# Minibinder variants against a chorismate mutase domain-containing protein

The target was a chorismate mutase domain-containing protein from Synechococcales.

Target sequence, possibly a single domain: MNDGPADSLLGSLCREMGKLLSRRRQIATQLTRCRDAGLIRRLQGELQRMAVRQAEVHAVGLALRRAPGLDPFSVAFLVELSRRHSLA

Starting binder sequence: SKILKKTAKKFLKKVKKIVKKYKGDPKKIKKKLIKLIKKLIEVYEDLFDELEEEIDDPDELDKAAEELLEELLEVFQGFFKSAEEIIEEASQ

Co-folded model of the target and the binder:
Amino acid sequence: MNDGPADSLLGSLCREMGKLLSRRRQIATQLTRCRDAGLIRRLQGELQRMAVRQAEVHAVGLALRRAPGLDPFSVAFLVELSRRHSLA
Amino acid sequence: SKILKKTAKKFLKKVKKIVKKYKGDPKKIKKKLIKLIKKLIEVYEDLFDELEEEIDDPDELDKAAEELLEELLEVFQGFFKSAEEIIEEASQ
Repeated sequence: MNDGPADSLLGSLCREMGKLLSRRRQIATQLTRCRDAGLIRRLQGELQRMAVRQAEVHAVGLALRRAPGLDPFSVAFLVELSRRHSLA
Repeated sequence: SKILKKTAKKFLKKVKKIVKKYKGDPKKIKKKLIKLIKKLIEVYEDLFDELEEEIDDPDELDKAAEELLEELLEVFQGFFKSAEEIIEEASQ
């Protein structure tokens, strides 16, 4: 995944997915406690943008299955990490 | 946490058994390895749930979750490298 000094595309996407997973869970917790309508709206908008980005990463992962020269297990890891139900 | 590393080592023992059992069937071996990847991610998700239960401060939780994710990525990279070696040796 991170096989050299320069990050690979797969490594970067996996790290982005991890940051999205962490932030999404934090926002979900904040929403259970938040009473400020303006902050609630902002947090819900952030969740929506994260869901769109996650779907984009997943679609890239699926397309990378067809790319020559990429490690199929690293691509499978990205696909599974970005799969919507695995974010439960 | 060391749980992800222990899980990966346990899964490497399963890789050896899978390669031996399904020698000559690379599609079946690939399917079984992808299952192990799914299970590793499930362990990571369980560990994240534990962090959420233990840490109330959102900034502290964010830092701990980032560290857990970096551990997952590192463990996966090591697991995959070792699994490739096991598969390569078995095909010779």

All structures and outcomes were computed rather than measured, so every effect on binding is a prediction.

(1) D62G left predicted binding essentially unchanged. Binder D62, on helix 3, had rested against target Q26 and hydrogen-bonded to it, whereas glycine made no lasting contact. That hydrogen bond therefore seemed to contribute little. The starting design remained the running best.

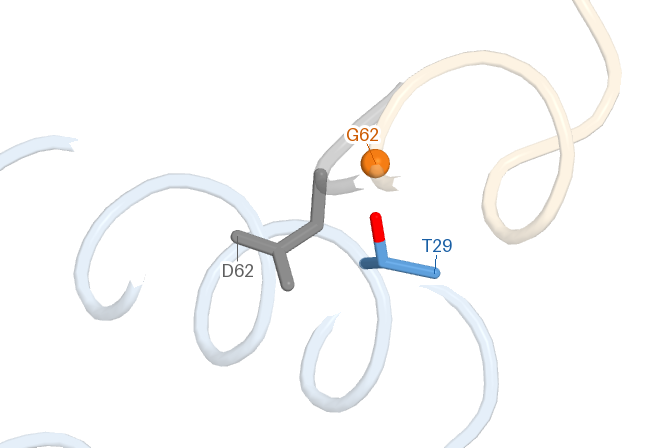
D62G near target T29, with the earlier binder overlaid on the new pose, the old side chain in gray, the new residue in orange and the target in blue. Only one of the repeated predictions is pictured each time, with dashes for its possible hydrogen bonds; the description keeps to bonds found in a majority of the models.

(2) F48V+Q77N underperformed in silico and was dropped. Binder F48, on helix 2, had lain against target S22 and R25, while binder Q77, on helix 3, had only grazed target M1 and N2. The variant could not be placed reliably on the target. Both edits shortened a side chain, and their effects could not be separated.

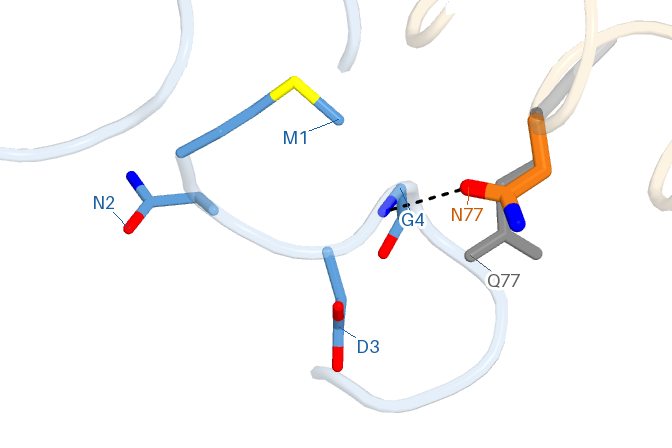
Q77N with target M1, N2, D3 and G4.

(3) With K38N, predicted binding was reduced, so lysine was retained. Binder K38, on helix 2, had leaned on target E80; the variant's binding mode was uncertain. A long, positive side chain plausibly suited this acidic neighbour better than a short, neutral amide.

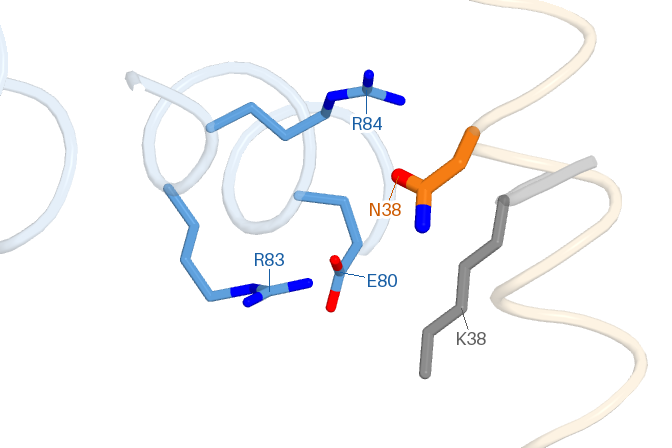
K38N beside target E80, R83 and R84.

(4) L72R was predicted to bind worse and was set aside. Binder L72, on helix 3, had contacted the ring of target F77. No dependable arrangement emerged for the arginine variant, but burying a charge in place of a nonpolar contact was a likely cost.

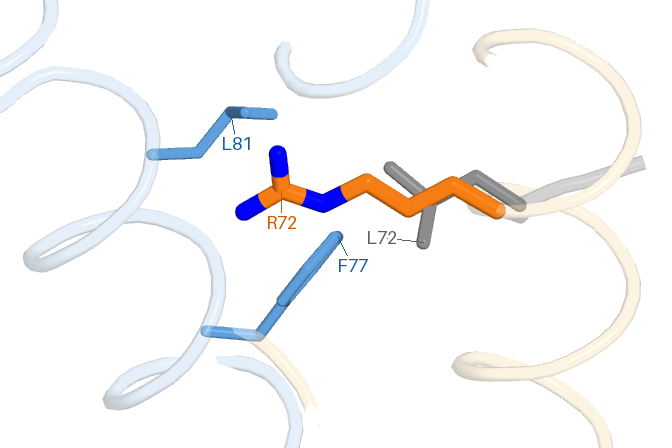
L72R with target F77 and L81.

(5) The modelled interface deteriorated with D62T+F76D, and neither helix 3 edit was kept. Binder D62 had hydrogen-bonded to target Q26, and binder F76 had covered target S74 and F77; the new contacts could not be assigned. Since position 62 had tolerated glycine, a carboxylate facing the aromatic target F77 was the likelier problem, though it was not tested alone.

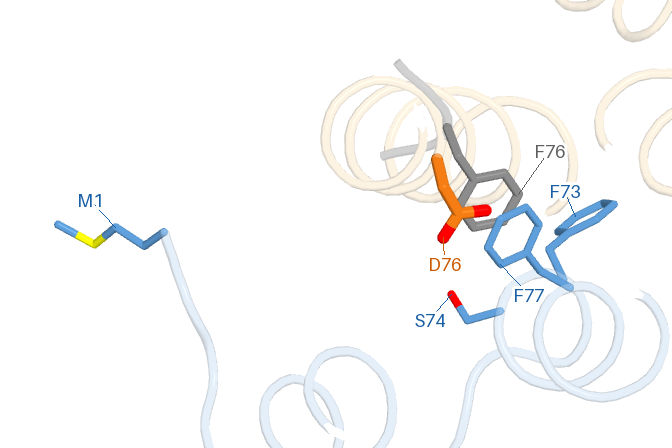
F76D near target F73, S74 and F77.

(6) F76W made no appreciable difference to predicted binding. The tryptophan kept the binder's contact with target F77 and exchanged target S74 for F73. The larger ring apparently shifted the packing without a net benefit, and the starting design stayed the running best.

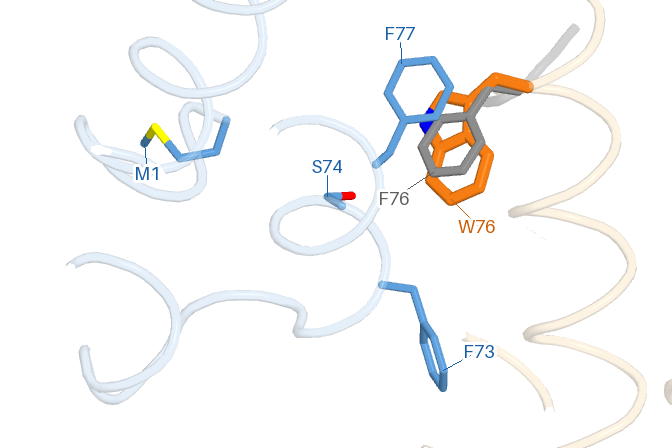
F76W near target F73, S74 and F77.

(7) L69F outperformed the running best in silico by a wide margin. Binder L69, on helix 3, had reached only target G18, while phenylalanine spanned target C14, G18 and L81. Glycine's lack of a side chain leaves a hollow on a helix surface, and the broad ring probably filled it while reaching the nonpolar residues nearby. This variant became the running best.

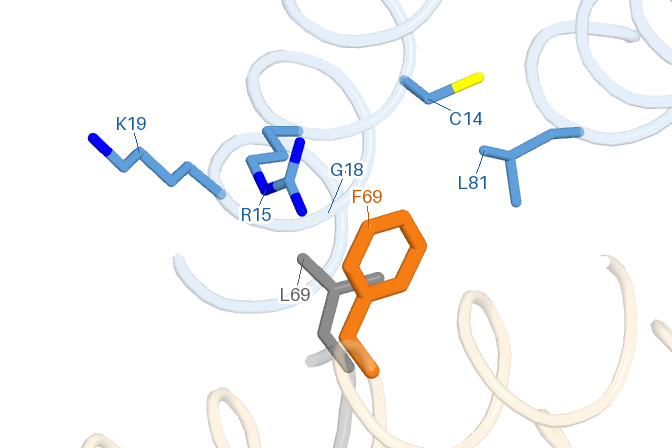
L69F among target C14, R15, G18, K19 and L81.

(8) With F48V, predicted binding was about the same, and the edit was not adopted. Binder F48 had packed against target S22 and R25, whereas valine only brushed R25, and the salt bridges from binder D49 and E52 to that arginine disappeared. Meanwhile, binder P58 met target T29, and binder D62 gained a hydrogen bond to target S22 and packing against Q26. These gains may have offset the losses.

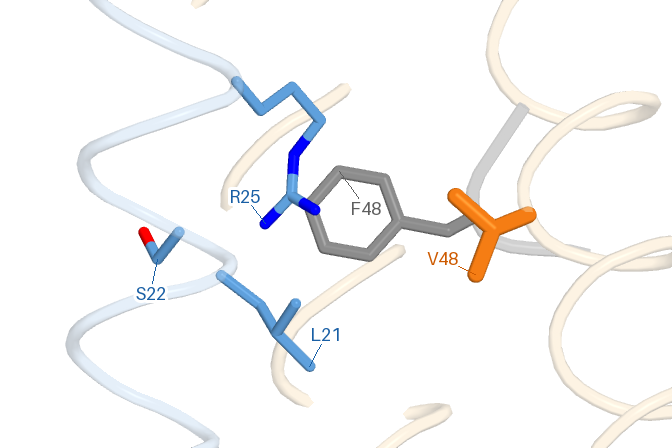
F48V with target L21, S22 and R25.

(9) I41N+F48L was predicted to bind far worse and was discarded. Binder I41, on helix 2, had sat among target F77, E80 and L81, and binder F48 against target S22 and R25. The variant had no trustworthy placement. Given the tolerance for valine at position 48, suspicion fell on the polar asparagine facing target F77 and L81, although the paired edits left this unproven.

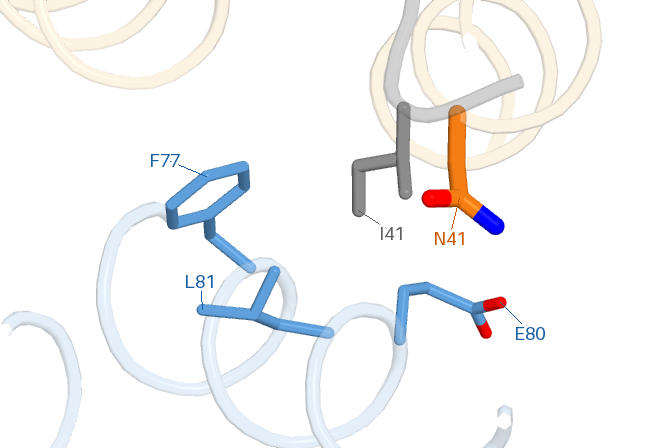
I41N beside target F77, E80 and L81.

(10) F48W underperformed in silico, so phenylalanine stayed. Tryptophan retained the contacts with target S22 and R25 and added L21, while binder D62 gained a hydrogen bond to target S22. These added contacts did not explain the decline.

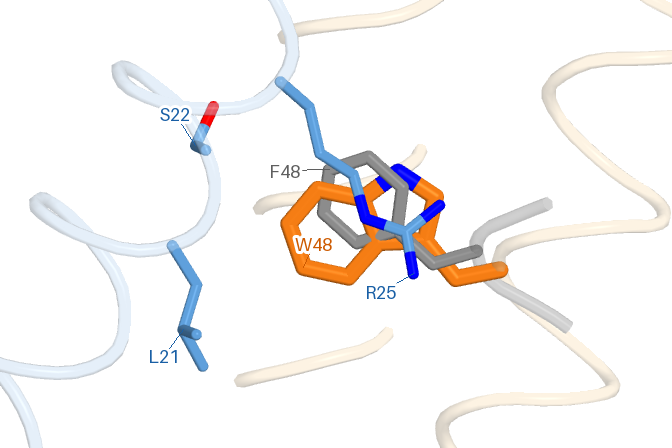
F48W with target L21, S22 and R25.

(11) With L33Y+F69D, the modelled interface deteriorated sharply, and the running best stood. Binder L33, on helix 2, had touched target F73, and binder F69 had covered target C14, G18 and L81. Where the variant would sit was unclear. Replacing the ring with a small, charged group probably forfeited the packing gained in variant 7, but the tyrosine could also have contributed.

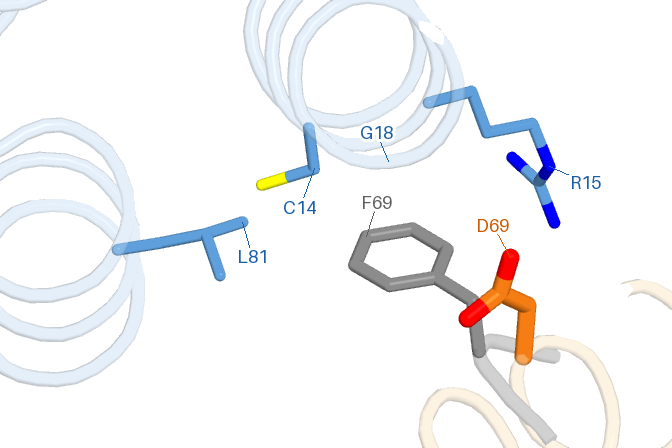
F69D near target C14, R15, G18 and L81, with the variant overlaid on the earlier design's pose.

(12) F76A improved predicted binding and was carried forward with L69F. The alanine still touched target F77 but no longer reached S74. Binder F80 left target D71 and picked up target S74 and F77, binder I87 gained target F73, and binder I34 lost target A76. Removing a bulky ring seemingly let binder F80, one helical turn away, settle against this aromatic patch. That reading also fitted the lack of benefit from tryptophan, which freed no space.

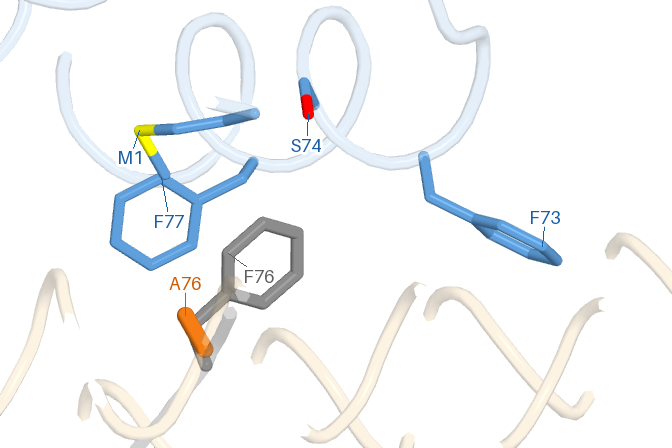
F76A near target F73, S74 and F77.

(13) L33I+E42D was predicted to bind better, and both helix 2 edits joined the running best. Binder I33 contacted target F73 as leucine had. Binder E42 had lacked a stable partner, whereas the shorter aspartate formed a salt bridge with target R84. Binder K38 also gained a backbone hydrogen bond to that arginine, while binder I34 and I37 left target E80 for target A76 and F73, respectively. Either the charge pairing or the repacking could have helped, and neither edit could be credited alone.

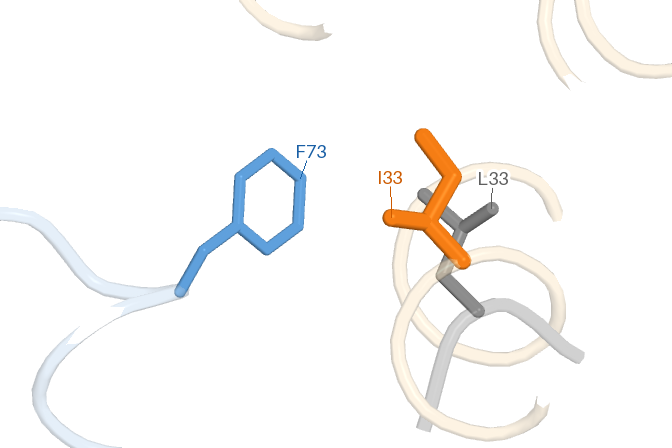
L33I beside target F73.

(14) D62G, applied to this running best, left predicted binding level and was not kept. The hydrogen bond to target Q26 gave way to a marginal contact, and binder E52 gained packing against target R25. As in variant 1, the aspartate appeared dispensable.

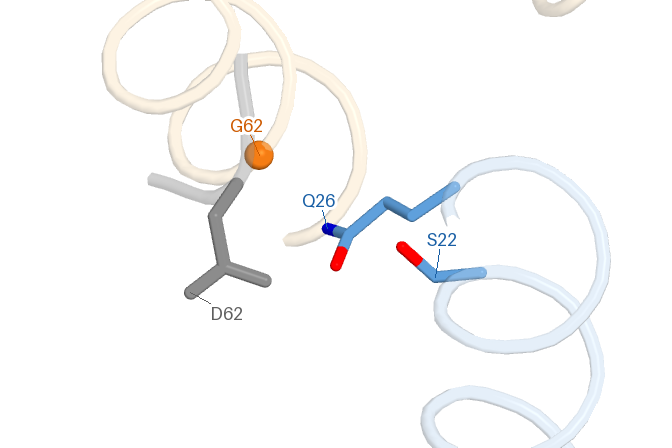
D62G with target S22 and Q26.

(15) E84N performed on a par with the running best in silico and was not adopted. Binder E84, on helix 3, had placed its negative charge near that of target D71. Asparagine hydrogen-bonded to that aspartate instead and preserved the contact with target F73. The chemistry looked more compatible, but the original repulsion may have been weak, perhaps because water screened it.

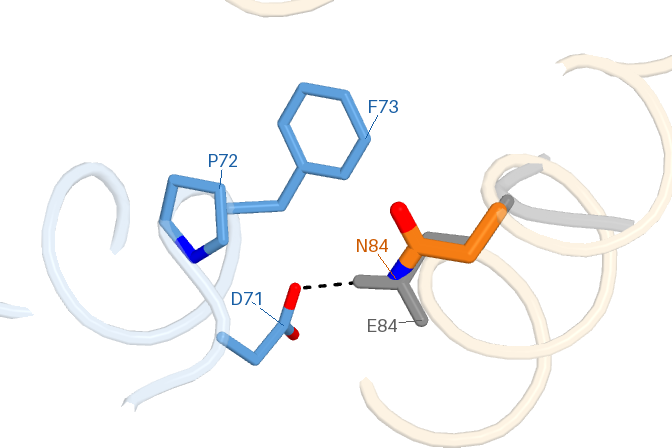
E84N beside target D71, P72 and F73.

(16) With D62G+E84N, predicted binding was again unchanged, as was the running best. The binder lost its hydrogen bond to target Q26, while its N84 formed one to target D71 and stayed against target F73. Binder E52 added packing on target R25. Two edits that were neutral separately thus offered no advantage together.

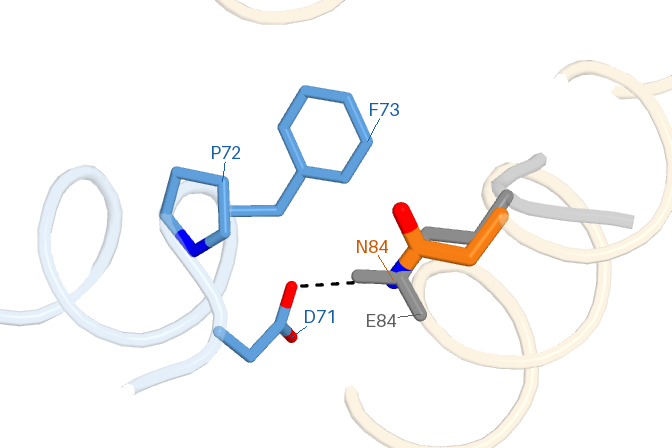
E84N in the paired variant, with target D71, P72 and F73.

The overall best was variant 13, which carried L33I+E42D+L69F+F76A. It was predicted to bind far better than the starting design, and its interface was modelled with confidence.

Final binder sequence: SKILKKTAKKFLKKVKKIVKKYKGDPKKIKKKIIKLIKKLIDVYEDLFDELEEEIDDPDELDKAAEELFEELLEVAQGFFKSAEEIIEEASQ

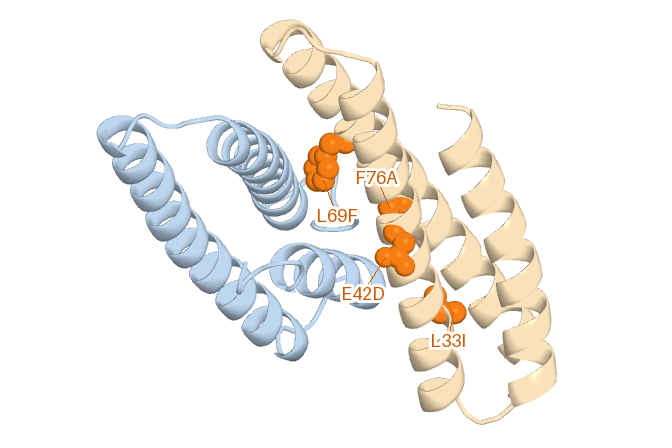
The whole final complex, with the target in pale blue, the binder in pale orange and the side chains that differ from the start as orange spheres.

For this target, the predictions favored a nonpolar face across binder helices 2 and 3. Phenylalanine at binder position 69, over target C14, G18 and L81, gave the largest gain. Binder I33, I37, I41, L72, L73 and F80 supplied hydrophobic packing around target F73 and F77. Within that patch, alanine did best at binder position 76, apparently by leaving room for its neighbour F80.

Around this core, the favored design paired opposite charges: binder K38 lay against target E80, binder D42 and E45 met target R84, binder D49 and E52 met target R25, and binder E70 met target R15. Of these binder residues, only K38 was edited alone, and lysine was preferred to asparagine. Binder positions 62 and 84 tolerated the loss of their charges, and position 48 accepted valine as a single edit.

The predictions argued against arginine at binder position 72 and tryptophan at 48. Less certainly, because the evidence came from paired edits, they also disfavored asparagine at 41 and aspartate at 69 or 76. Overall, they favored keeping the core nonpolar and matching each side chain's size to the space available.